# Mutating a nanobody against an RND transporter

Target, an RND transporter from Pseudomonadota (possibly a single domain): MSHSRRVAIVILLGLVLASCDKKPPEAPPSLPRVERPVLVLNLKPEATLRINIPRAALVERGGIPGVFVLNEAGEARFRLVRPGRTGGTQVEILSGLHGNETLVLGELGAVHDGTPVATK

Starting nanobody: QVQLQESGGGLVQAGGSLRVSCAASGRTLSDYTMAWFRQAPGKEREFLAAMSWNRRTHYGDSVRGRFTISRDYAKNSVDLQLDGLRPEDTAVYYCAANDRGVSATLSEYYEYWGQGTQVTVSS

The site centered on target residues Pro37 to Lys44, which include a short strand. The binder's CDR3 paired with this stretch, its Gly101, Ser103 and Thr105 forming backbone hydrogen bonds with target Asn42, Val40 and Val38, respectively. CDR2 gathered around target Asn42. Numbering runs sequentially along each chain, not by an antibody scheme.

All structures and outcomes here were predicted by a model, and none was measured. Each step mutated the template, meaning the best design so far.

## Step 1: S52T/R56Y

In CDR2, Ser52 hydrogen-bonded to target Asn42, while Arg56 grazed target Asn42 and Asn100. S52T/R56Y was flagged for a large predicted affinity loss. No reliable complex emerged. Threonine's extra methyl may have crowded the asparagine, but neither mutation was tested alone.

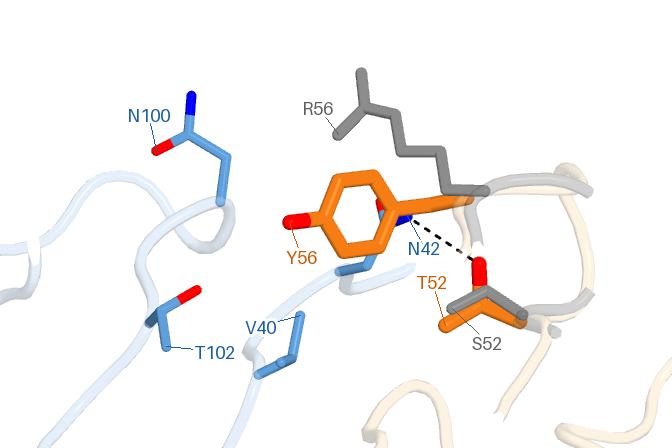
S52T/R56Y near target Val40, Asn42 and Asn100, with old side chains gray, new ones orange and target residues blue. Throughout, dashed lines are the polar contacts of just the one model drawn; the text goes by what most predictions agree on, which may be fewer bonds.

## Step 2: S103E

Ser103 in CDR3 paired its backbone with target Val40. In the S103E variant, the binder's predicted hold was weaker. Glutamate kept that bond and leaned against the valine, while binder Thr105 lost its packing against target Lys120. A charge probably suited this nonpolar surface poorly.

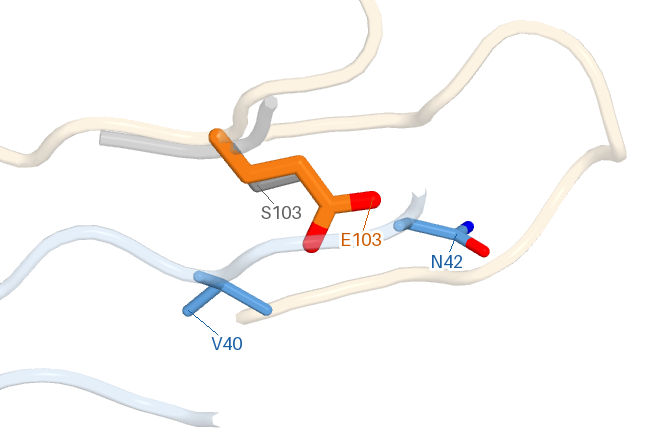
S103E with target Val40 and Asn42.

## Step 3: D31L

Asp31 in CDR1 lay just within reach of target Lys44. The D31L change hurt predicted binding. Leucine remained equally peripheral, and binder Arg56 gained a hydrogen bond to the backbone of target Asn100. Losing a longer-range attraction between aspartate and lysine may explain the result.

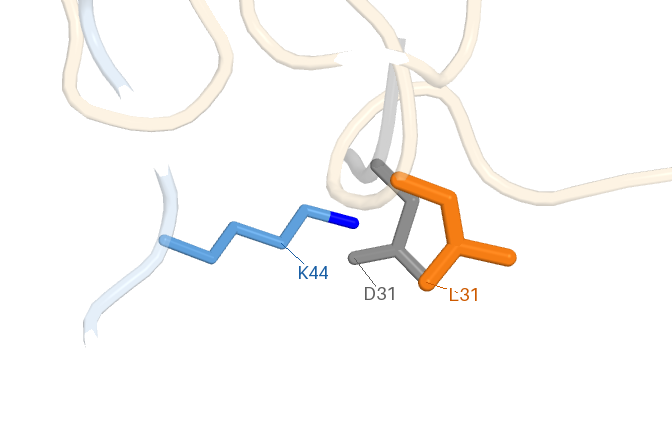
D31L with target Lys44.

## Step 4: N54R/G101D

Asn54 in CDR2 hydrogen-bonded to target Asn42, as did the backbone of Gly101 in CDR3. Following N54R/G101D, the modelled complex was far less stable. The binder could not be placed with confidence. Either larger, charged side chain might have disturbed the bonds around the target asparagine.

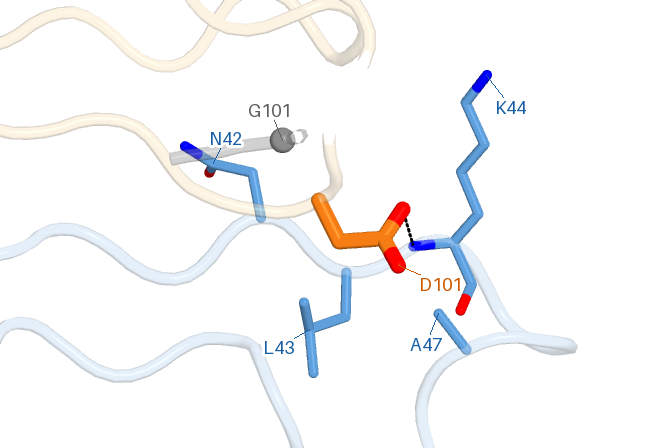
G101D with target Asn42, Leu43 and Lys44.

## Step 5: V102R

Val102 in CDR3 rested on target Leu39. V102R was flagged for a predicted affinity loss. Arginine kept that contact and bonded to the backbone of target Asn52. Binder Trp53 and Ala104 gained packing against target Leu43 and Leu39, respectively, but binder Tyr109 lost target Leu105. The gains perhaps could not repay the cost of partly burying a charge.

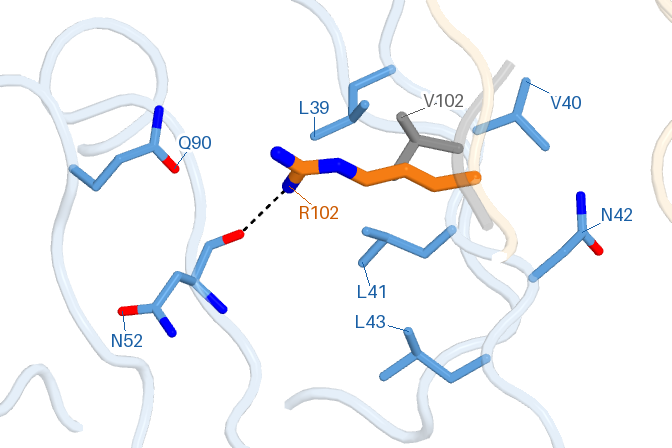
V102R with target Leu39, Leu41 and Asn52.

## Step 6: Y109H

Tyr109 in CDR3 covered target Leu39, Pro54 and Leu105. In the Y109H variant, the computed hold was much weaker. No dependable binding arrangement was found. The smaller, more polar histidine probably covered this hydrophobic patch poorly.

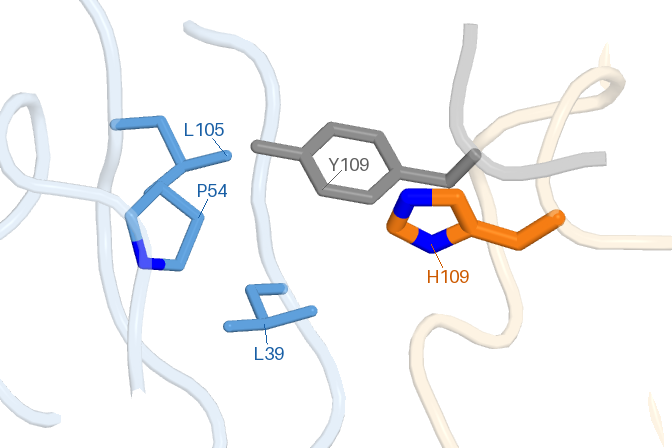
Y109H with target Leu39, Pro54 and Leu105.

## Step 7: S103M

Binder Ser103 held target Val40 through the backbone alone. The S103M change helped predicted binding and entered the template. Methionine preserved the bond and laid its side chain against the valine. Glutamate had also reached this surface, so methionine's nonpolar character probably made the difference.

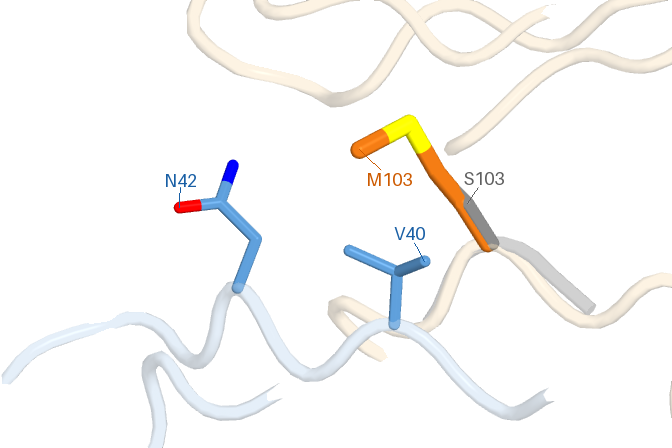
S103M with target Val40 and Asn42.

## Step 8: M103W

Binder Met103 now met target Val40 with both backbone and side chain. Following M103W, the predicted complex was far less stable. Its geometry was too uncertain to assign contacts. Although also hydrophobic, tryptophan was probably too bulky and rigid for a space that accepted flexible methionine.

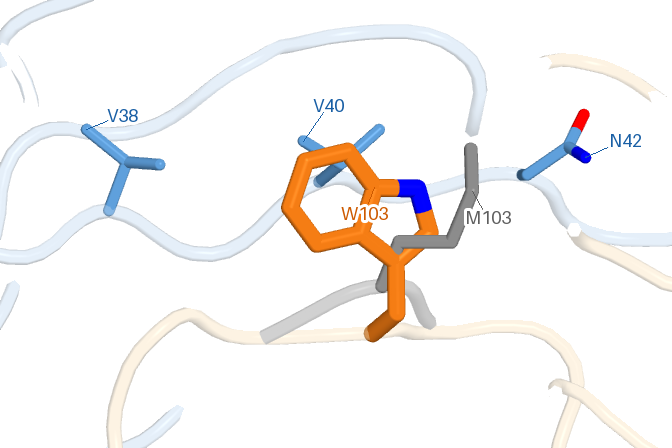
M103W with target Val38, Val40 and Asn42.

## Step 9: A104S

Ala104 in CDR3 only brushed target Val38 and Leu39. A104S was flagged for a large predicted drop in affinity. Serine added a hydrogen bond to the backbone of target Val38, so the contacts did not explain the loss.

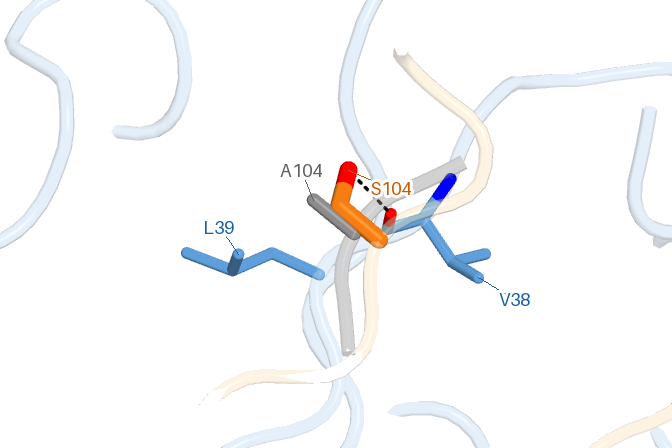
A104S with target Val38 and Leu39.

## Step 10: L29F/G101S

Leu29 in CDR1 had no lasting target contact, while Gly101 in CDR3 paired with the backbone of target Asn42. In the L29F/G101S variant, the predicted hold was stronger, and both mutations joined the template. Serine kept the pairing and reached target Leu43, whereas phenylalanine made no consistent contact. The added packing offered a plausible reason, though binder Phe29 could have helped indirectly.

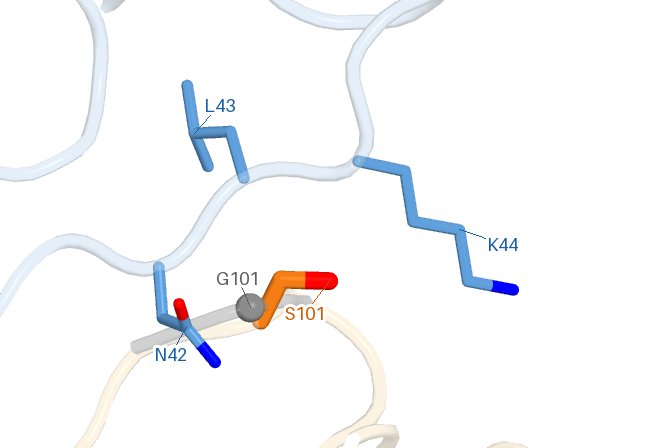
G101S with target Asn42, Leu43 and Lys44.

## Step 11: W53Y/A104M

Trp53 in CDR2 bonded to the backbone of target Asn42 and lay against target Lys44. Binder Ala104 skimmed target Val38 and Leu39. The W53Y/A104M change greatly hurt predicted binding.

Tyrosine touched target Asn42 and Lys44 but lacked the hydrogen bond, while methionine reached target Leu39 and Leu105. Binder Arg56 gained a bond to the backbone of target Leu41, but binder Ser101 lost target Leu43, and binder Tyr109 lost target Leu39 and Pro54. Methionine may have displaced that tyrosine, though either mutation could have been responsible.

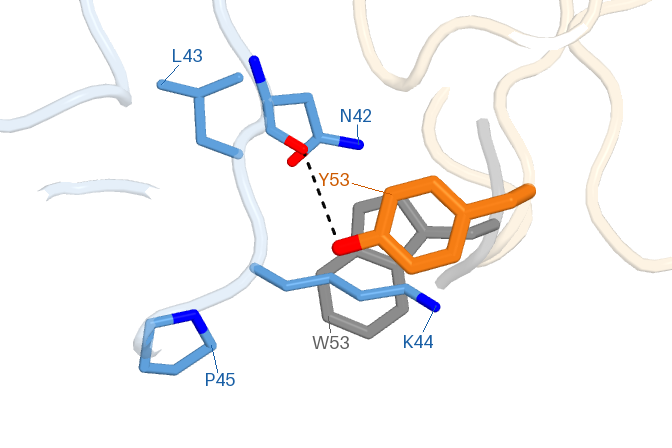
W53Y with target Asn42, Lys44 and Pro45.

## Step 12: T105I/L106F

In CDR3, Thr105 hydrogen-bonded to the backbones of target Val38 and Lys120, and Leu106 sat against target Pro37. Following T105I/L106F, the computed complex was much less stable. No trustworthy placement emerged. Removing threonine's hydroxyl or crowding the proline could each have contributed.

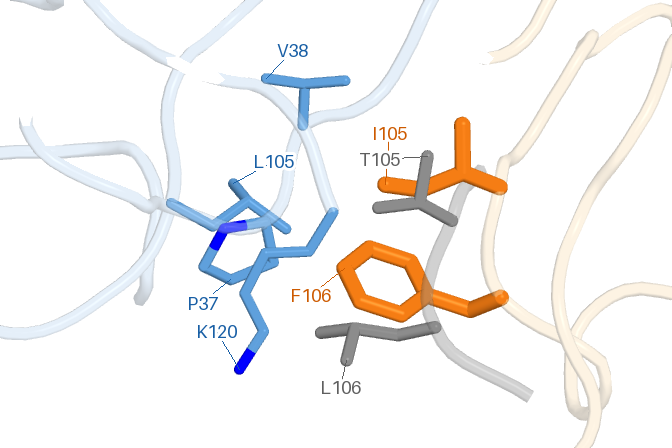
T105I/L106F with target Pro37, Val38 and Lys120.

## Step 13: H58Y

His58 in CDR2 lay across target Val38 and Val40. H58Y was flagged for a predicted affinity gain and was carried into the template. Tyrosine kept both contacts, binder Trp53 reached target Pro45, and binder Arg56 bonded to the backbone of target Leu41. The larger ring probably covered the valines better and helped seat CDR2.

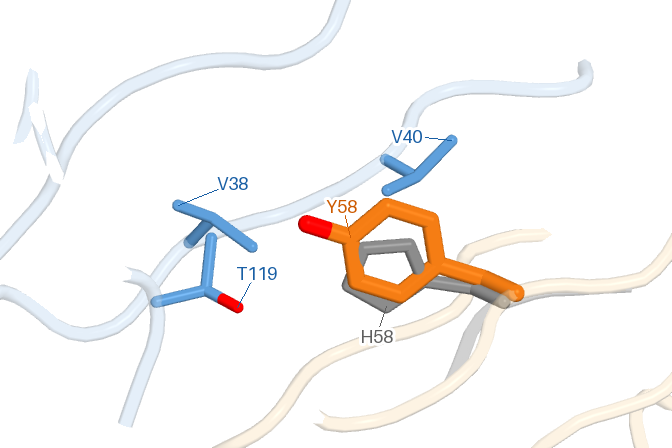
H58Y with target Val38, Val40 and Thr119.

## Step 14: A104Y/T105I

Binder Ala104 lightly touched target Val38 and Leu39, while binder Thr105 bonded to target Val38 and Lys120. In the A104Y/T105I variant, the modelled hold was far weaker. Isoleucine kept the backbone pairing but replaced the hydroxyl's bonds with nonpolar contact. The new tyrosine met target Leu39, while binder Tyr109 lost target Leu39 and Leu105. Both the missing bonds and competition for that patch were plausible causes.

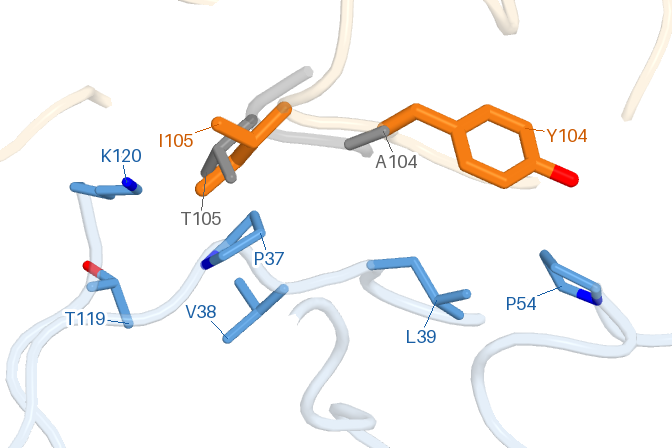
A104Y/T105I with target Val38, Leu39 and Lys120.

## Step 15: S52Q

Binder Ser52 nestled against target Asn42 and hydrogen-bonded to it. The S52Q change sharply hurt predicted binding. Glutamine kept both interactions, and binder Tyr58 reached target Thr119. However, binder Trp53 lost target Pro45, and binder Arg56 lost its bond to target Leu41. The larger side chain may have pushed CDR2 out of position.

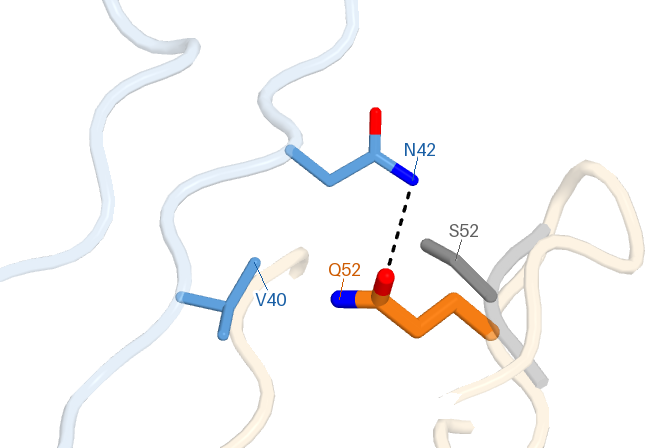
S52Q with target Val40 and Asn42.

## Step 16: S30G

Ser30 in CDR1 made only glancing contact with target Lys44. Following S30G, the predicted complex was about equally stable, and the template kept serine. Glycine was similarly peripheral, suggesting that this side chain contributed little.

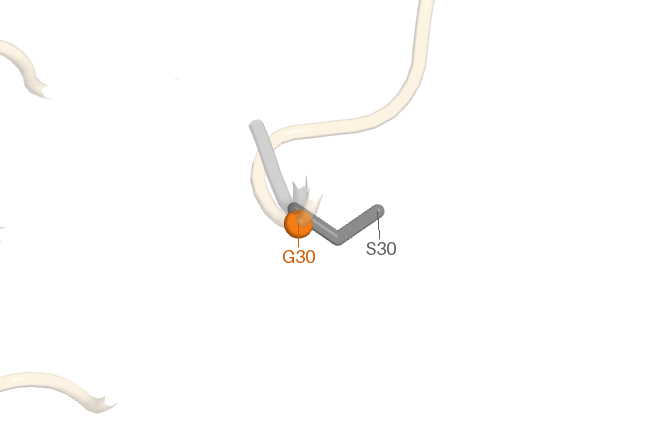
S30G, with no target residue near enough to draw.

## Step 17: S101G/M103S

Binder Ser101 and Met103 paired with the target backbone and rested against target Leu43 and Val40, respectively. S101G/M103S, which restored both starting residues, was flagged for a large predicted affinity loss. The backbone bonds survived, serine still touched target Val40, and binder Asp61 gained contact with target Ala118. However, glycine no longer reached target Leu43, and binder Arg56 lost its bond to target Leu41. Side-chain packing thus seemed to matter beyond backbone pairing, though this step did not separate the two positions.

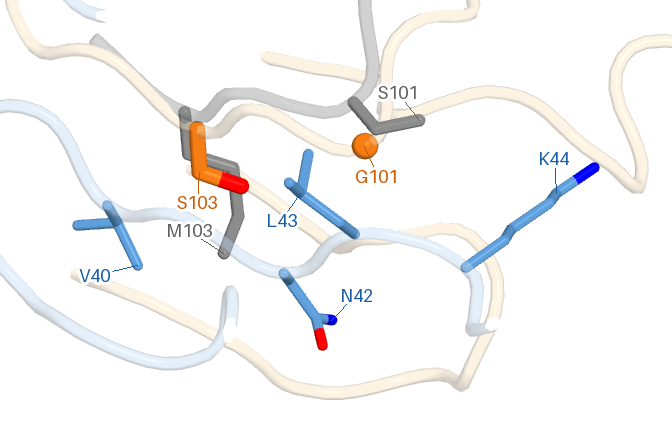
S101G/M103S with target Val40, Asn42 and Leu43.

## The final design and the target's preferences

The best design was the template from step 13. It carried L29F/H58Y/G101S/S103M and was predicted to bind far better than the start, with a confidently modelled interface.

Final sequence: QVQLQESGGGLVQAGGSLRVSCAASGRTFSDYTMAWFRQAPGKEREFLAAMSWNRRTYYGDSVRGRFTISRDYAKNSVDLQLDGLRPEDTAVYYCAANDRSVMATLSEYYEYWGQGTQVTVSS

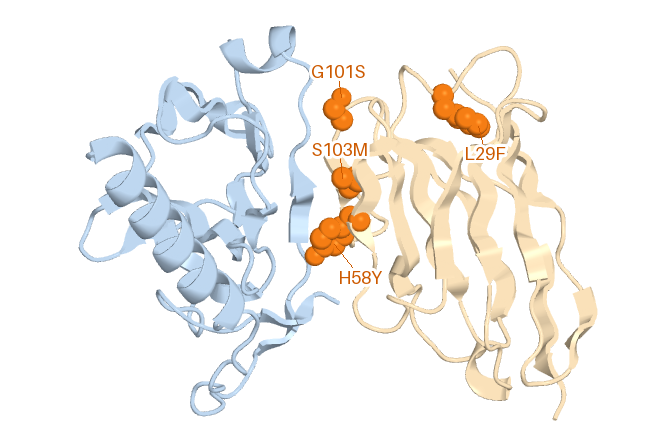
The final complex, with the target pale blue, the binder pale orange and side chains that differ from the start as orange spheres.

The predictions favored backbone pairing through binder positions 101, 103 and 105, flanked by well-fitted hydrophobic side chains. Binder Met103 and Tyr58 covered the strand's valines, while binder Val102 and Tyr109 covered the patch around target Leu39. Serine at 101 was favored alongside Phe29, though never tested alone.

They also favored keeping binder Ser52 and Ala104 small. Evidence from paired mutations, which was less certain, supported retaining binder Trp53 and Asn54 for their bonds to target Asn42, along with the binder's Thr105 hydroxyl and nonpolar Leu106. The binder changes to avoid were charge at 102 or 103, a bulky ring at 103, added size or polarity at 104, histidine at 109, and leucine in place of Asp31.